Student: How does a nanobody grip a surface where exposed hydrophobic side chains sit among charged ones? That is the problem posed by this site on the toxin Doc.

Target: MIYLTLDELVHVAERTLGGKVEVRDYGLLEAAVARPRASVFGGDAYPDLKAKTAALLHSLARNHALVDGNKRLALAATIAFLGVNGRRLTFSNDEAYDFIIAVATGDLDDVAAIAARIRDSIEPR

Starting nanobody: QLQLVESGGGLVQAGGSMRLSCAASRNIALDYIGWHRQAPGKQRELVAKIEGEDTDYADSVKGRFTISRDNTKNTVYLQMNSLKVEDTAVYYCAAHDFSDLKTYWGQGTQVTVSS

Modelled complex:
């Protein structure tokens, strides 16, 4: 399992947003990038790639770490995290957009449900 | 800062039922929530946990205990059925906040199961 660092997440944000990244709270970016490896109550909170990806996505889409571009970062970081772990999304661009919107608005707010959707939409690369 | 207050503990006979409540000082819908217990002379152990609609239980309580929550009341519950003397412990509510990476604990409520 290869995890993104805070520096790598910031780099993803810069590439995604055209270099004009306004970070409201770096602590929220750090919390989001740390969540996939979280140990909570003495156990691995997110045991597999799908759950780890869902946790990262959920935090980035919902925690408002950036002034603008949180949804775009959430999608780009999801793709990057899956990519460094040998997987890719099979969503069309429209499906990926709708998925990120559903997470950001809370229409899809359960991490286990997000992970199930990711499970059905990834393949080896 | 998140504050958690447990209630509902007390004395109950073996085979009985009891419901514990954990009142939170803010909305906890996005938190990772657990009930733990500590019997005299033993280590604290996780009993049940919930994140979103995903629940999990220790083997020793599976089928007898149910964790649930009411997000409109910022409250988490532990329904304990078919209680055994071995369930006697102080029960603690805990919540992990992913925005500050801290775990918050209540002060605990005593549950005593008599034969």
């Amino acid at each position: 399992m290869i995890y993104l660092t805070l520096d790598e997440l910031v780099h993803v944000a810069e590439r995604t947003l055209g270099g004009k990244v306004e970070v409201r709270d770096y602590g929220l970016l750090e919390a989001a990038v740390a969540r996939p490896r979280a140990s909570v109550f003495g156990g691995d909170a997110y045991p597999d790639l799908k759950a780890k990806t869902a946790a990262l996505l959920h935090s980035l889409a919902r925690n408002h770490a950036l002034v603008d571009g949180n949804k775009r970062l959430a999608l780009a970081a999801t793709i990057a995290f899956l990519g460094v772990n040998g997987r890719r999304l099979t969503f069309s661009n429209d499906e990926a957009y709708d998925f990120i919107i559903a997470v950001a608005t809370g229409d899809l707010d359960d991490v286990a449900a997000i992970a199930a959707r990711i499970r059905d939409s990834i393949e080896p690369r | 800062q998140l504050q958690l207050v447990e209630s509902g503990g007390g004395l109950v006979q073996a085979g009985g039922s009891m419901r514990l409540s954990c009142a939170a000082s803010r909305n906890i819908a996005l938190d990772y929530i657990g009930w733990h217990r500590q019997a005299p002379g033993k280590q604290r152990e996780l009993v049940a946990k919930i994140e979103g609609e995903d629940t999990d239980y220790a083997d020793s309580v599976k089928g007898r205990f149910t964790i649930s929550r009411d997000n409109t009341k910022n409250t988490v519950y532990l329904q304990m059925n078919s209680l055994k003397v071995e369930d006697t412990a102080v029960y603690y509510c805990a919540a992990h906040d992913f925005s500050d990476l801290k775990t918050y604990w209540g002060q605990g409520t005593q549950v005593t199961v008599s034969s």

Tutor: Comparing variants helps, though the structures and outcomes are all computed and would need testing by experiment. Numbering runs sequentially along each chain, without an antibody scheme. The baseline is the best design so far.

Student: The binder's Ile33, in CDR1, grazes target Phe41. Is I33V expected to keep, gain or lose binding?

Tutor: Likely to keep it. Valine makes the same glancing contact, so the extra methyl seems unimportant. The baseline retains Ile33.

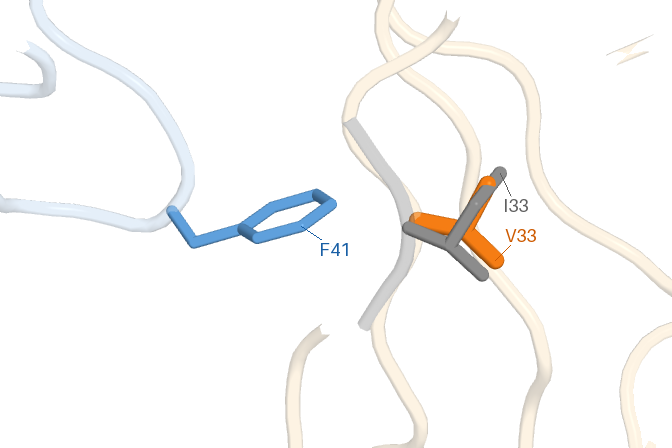
I33V is shown with the old side chain gray, the new one orange and target Phe41 blue. Dashes in these pictures mark polar contacts in a single prediction; only those that persist from model to model count as bonds in the text.

Student: Binder Gly34 also brushes that ring. Where does G34F land relative to the baseline?

Tutor: Far below it, with no reliable pose predicted. There may be no room for a second ring.

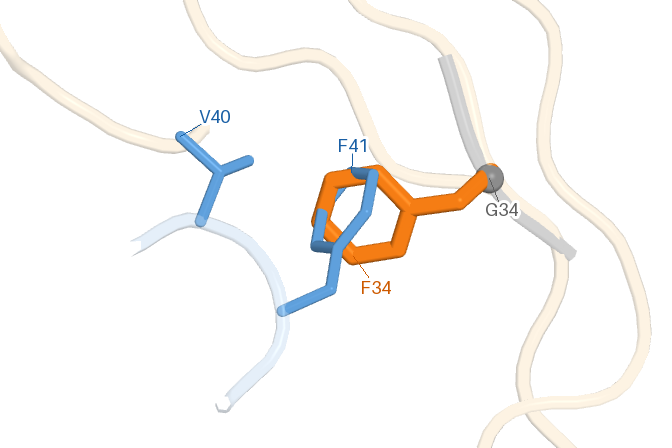
G34F is overlaid on the earlier pose beside target Val40 and Phe41.

Student: In CDR3, Ser99 lightly touches target Leu28 and Ala31. Could S99Y give a tighter hold?

Tutor: No, a much looser one is predicted. Its placement is uncertain, but tyrosine may crowd the target helix.

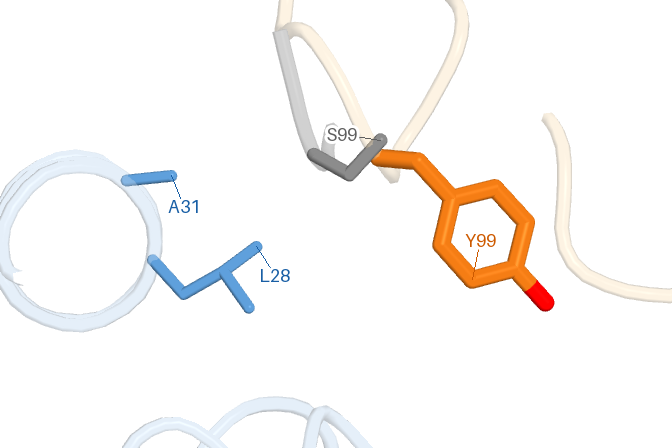
S99Y is overlaid on the earlier pose near target Leu28 and Ala31.

Student: Binder Ala94 rests against target Phe41. Would A94L leave binding unaffected?

Tutor: No, predicted binding drops sharply, and no convincing complex emerges. Leucine probably takes space that Phe41 needs.

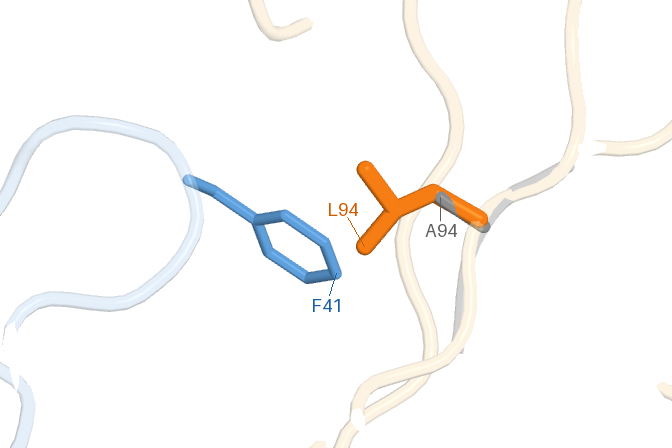
A94L appears on the earlier pose with target Phe41.

Student: Binder Phe98 lies against target Arg35, Val40 and Tyr46. What is expected of F98L?

Tutor: It is likely to lose much of its binding. No dependable pose results; perhaps leucine cannot replace a flat ring spanning three residues.

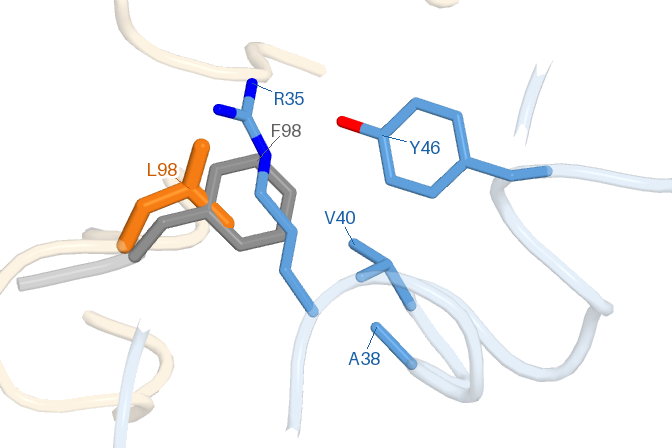
F98L appears on the earlier pose among target Arg35, Ala38, Val40 and Tyr46.

Student: Glu51, in CDR2, forms a salt bridge with target Arg35 and both touches and hydrogen-bonds to target Tyr46. Where does E51Q rank?

Tutor: Far below the baseline, without a settled predicted pose. Glutamine keeps the size and can still hydrogen-bond, which suggests the charge matters.

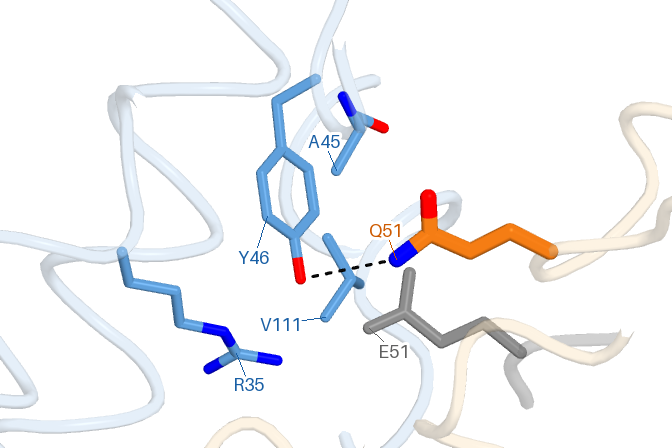
E51Q is shown with target Arg35, Ala45, Tyr46 and Val111.

Student: Binder His96 sits against target Val40. Could H96F tighten the hold?

Tutor: No, the modelled hold is looser, and the pose is doubtful. Histidine's smaller or more polar ring may fit better.

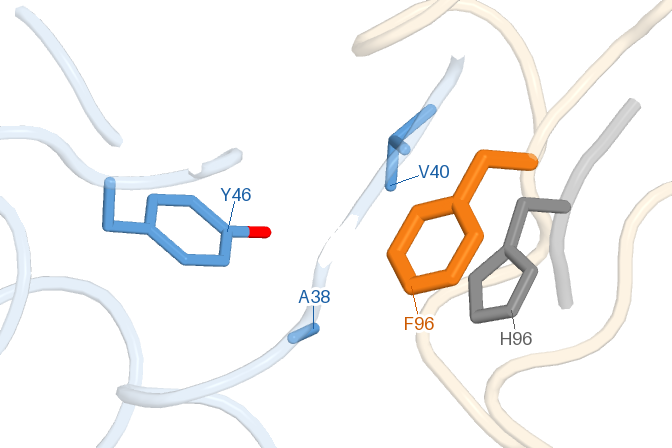
H96F is shown near target Ala38, Val40 and Tyr46.

Student: E51R+H96F replaces the partners of both target Arg35 and Val40. Is binding unaffected?

Tutor: No, it is predicted to fall steeply, with no clear docking. Arginine may repel Arg35, but H96F is unfavorable alone, so the blame cannot go to E51R only.

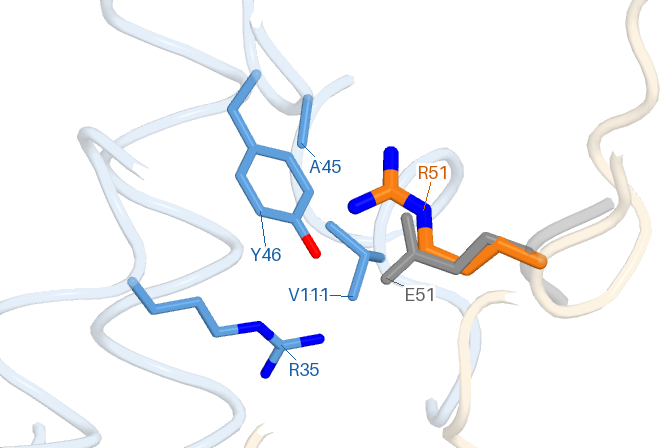
E51R from the double variant is overlaid on the earlier pose near target Arg35 and Tyr46.

Student: Asp54, in CDR2, has no steady target contact. Should D54S keep, gain or lose binding?

Tutor: It is expected to gain, and D54S joins the baseline. Serine just reaches target Asp110 and Ala112. Removing a negative charge near Asp110 plausibly eases repulsion.

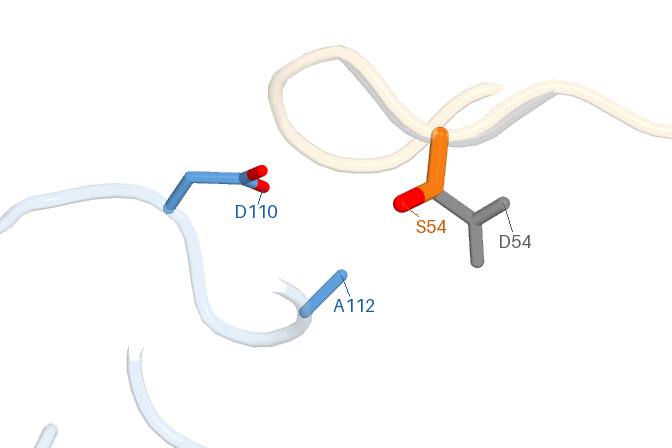
D54S is shown beside target Asp110 and Ala112.

Student: Back at binder Ser99, which skims target Leu28 and Ala31, where does S99I land?

Tutor: Far below the new baseline, with no trustworthy pose predicted. Branched and aromatic replacements both fare badly, suggesting a need for something small or polar.

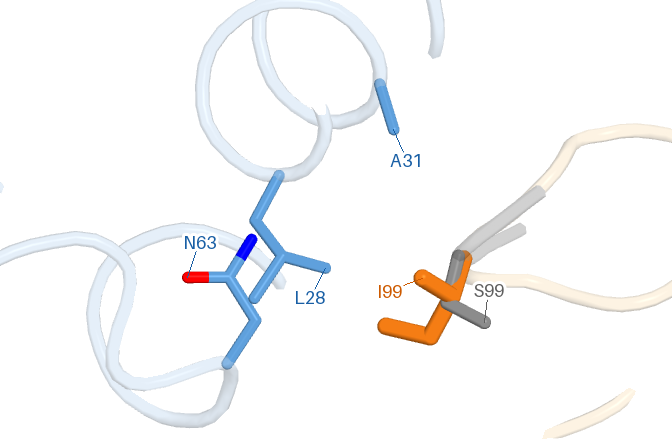
S99I is overlaid on the earlier pose near target Leu28, Ala31 and Asn63.

Student: Could G34M, replacing the glycine at the edge of target Phe41, strengthen the grip?

Tutor: No, the computed grip is far weaker and the placement unresolved. Even a flexible side chain seems too large here.

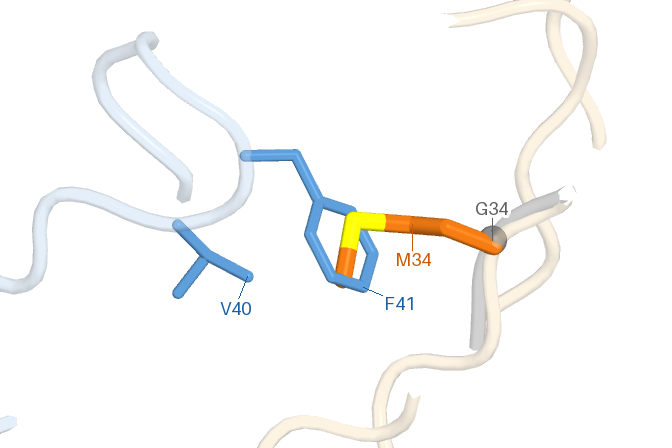
G34M appears on the earlier pose with target Val40 and Phe41.

Student: Leu101, in CDR3, leans on target Ala31. Is it true that L101Q leaves binding unchanged?

Tutor: No, predicted binding rises greatly, and the mutation is carried forward. Glutamine still meets Ala31, while a backbone hydrogen bond from binder Glu53 to target Asp110 disappears. These contacts do not explain the gain, though an amide might suit the surroundings near target Glu30.

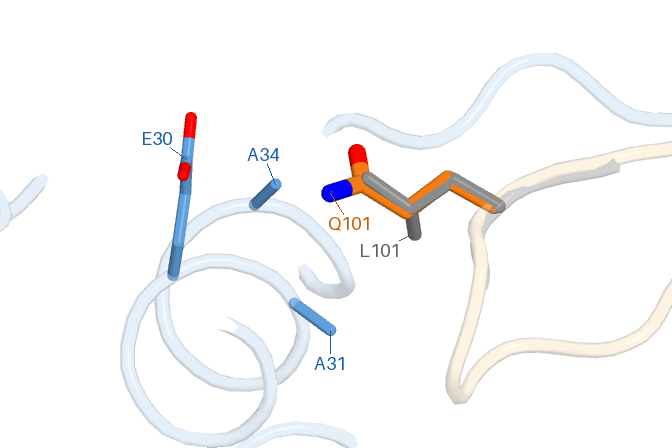
L101Q is shown with target Glu30, Ala31 and Ala34.

Student: What is expected when H96W replaces the histidine against target Val40?

Tutor: A large predicted loss of binding, with no credible pose. As with phenylalanine, a bigger, more hydrophobic ring appears to fit poorly.

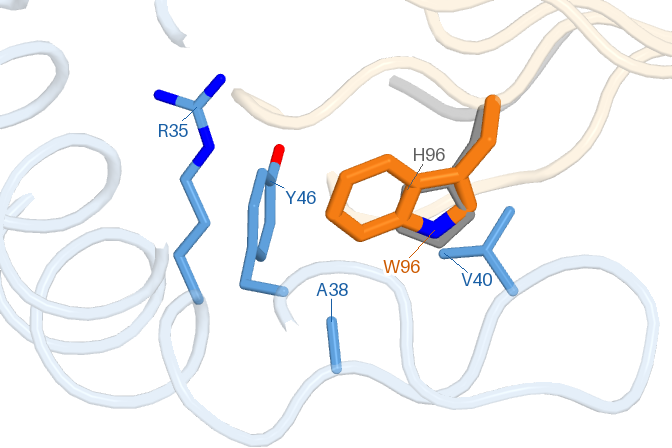
H96W is shown among target Arg35, Ala38, Val40 and Tyr46.

Student: In CDR1, Leu30 now only grazes target His58, Arg62 and Asp109, while Tyr32 covers target Val40, Phe41 and Ala45. Where does L30V+Y32I land?

Tutor: Above the baseline in the predictions, so both mutations stay. Val30 settles against His58, Ile32 keeps Val40 and Phe41, and binder Lys49 now meets Phe41 too. Smaller side chains may let the binder seat more closely, but neither mutation can be credited alone.

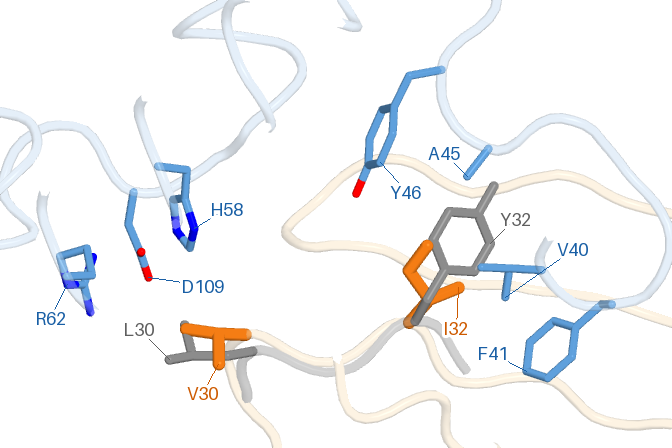
L30V+Y32I is shown with target residues including Val40, Phe41 and His58.

Student: Gly52, in CDR2, brushes target Asp110. Could G52F give a tighter hold?

Tutor: No, a far looser one is modelled. The ring reaches target His58 and Arg62, binder Glu53 gains a salt bridge to Arg62, and binder Val30 meets target Leu28 and Asn63. However, binder Glu51 and Phe98 lose their packing against target Tyr46, and Phe98 also leaves target Val40. The new contacts apparently cost more valuable ones.

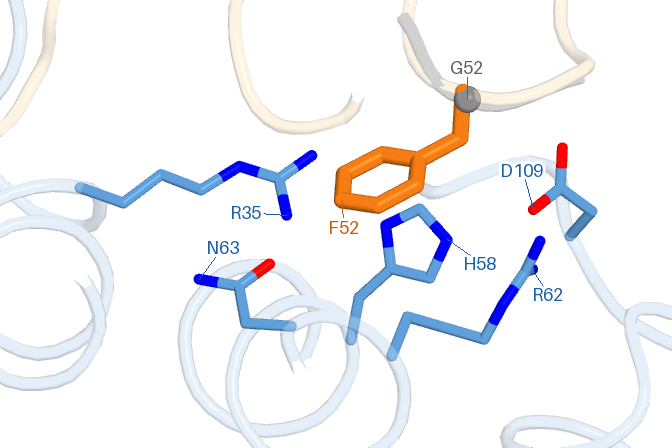
G52F is shown near target His58 and Arg62, with the old binder overlaid on the new pose.

Student: F98Y adds a hydroxyl to the ring lying on target Arg35, Val40 and Tyr46. Would binding be unaffected?

Tutor: No, computed binding drops heavily. Tyrosine keeps Arg35 but trades the other two for target His58 and Ser59. Binder Glu51 loses its salt bridge, and binder Thr103 leaves target Phe41. Accommodating the hydroxyl seems to shift the interface.

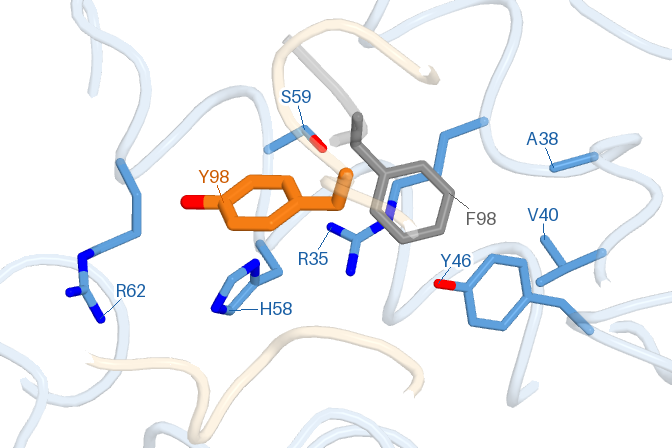
F98Y is shown among target Arg35, Val40, Tyr46, His58 and Ser59.

Student: With binder Ala94 against target Phe41, is A94Y likely to keep, gain or lose binding?

Tutor: Likely to lose a great deal. No firm pose emerges, and as with leucine, crowding is the probable cause.

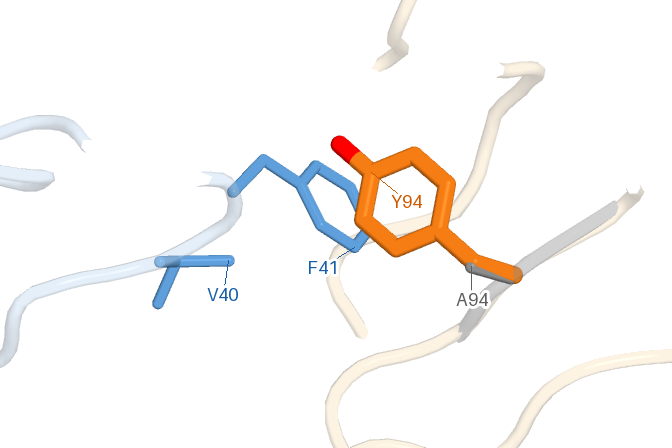
A94Y is overlaid on the earlier pose beside target Val40 and Phe41.

Student: Binder Ile32 contacts target Val40 and Phe41, and binder Phe98 spans target Arg35, Val40 and Tyr46. Where does I32Y+F98Y rank?

Tutor: Far below the baseline, with no reliable complex predicted. F98Y alone could account for that, so this says little about restoring Tyr32.

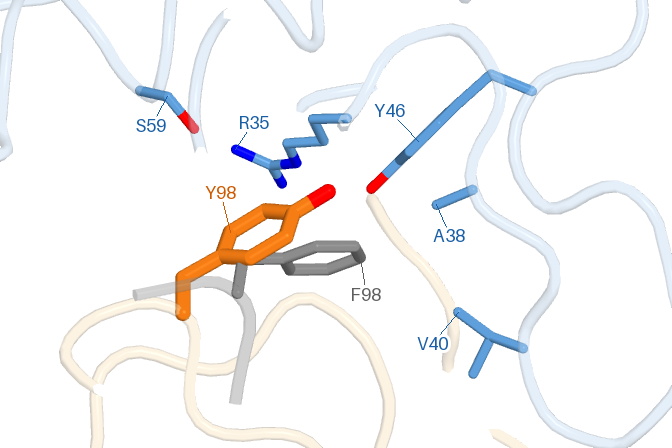
F98Y from the double variant appears on the earlier pose near target Arg35, Val40 and Tyr46.

Student: Which design comes out best overall?

Tutor: The one carrying L30V+Y32I+D54S+L101Q, which ranks far above the start and has a confidently predicted interface.

Its sequence: QLQLVESGGGLVQAGGSMRLSCAASRNIAVDIIGWHRQAPGKQRELVAKIEGESTDYADSVKGRFTISRDNTKNTVYLQMNSLKVEDTAVYYCAAHDFSDQKTYWGQGTQVTVSS

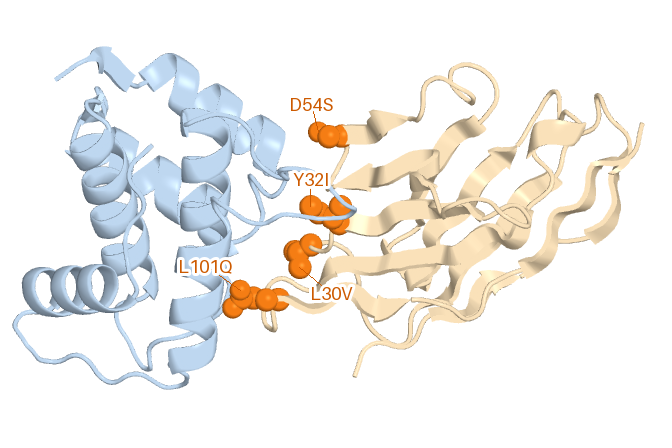
The final complex shows the target in pale blue, the binder in pale orange and the changed side chains as orange spheres.

Student: So what does this target want from a binder?

Tutor: The predictions favor a close fit around target Phe41, supplied by binder Ile32, Lys49, Ala94 and Thr103 with framework His36 and Leu46. Binder Gly34 and Ala94 seem best left small. Target Arg35 and Tyr46 are best matched by a negatively charged Glu51 and an unsubstituted Phe98 ring, and target Val40 by His96.

Around that core, the predictions prefer the binder with serine at 54 and 99, glutamine at 101, and Val30 and Ile32 as a pair. They argue against added bulk at 34, 52, 94, 96 or 99, against removing the charge at 51, and against new contacts that pull the binder off Arg35, Val40 and Tyr46.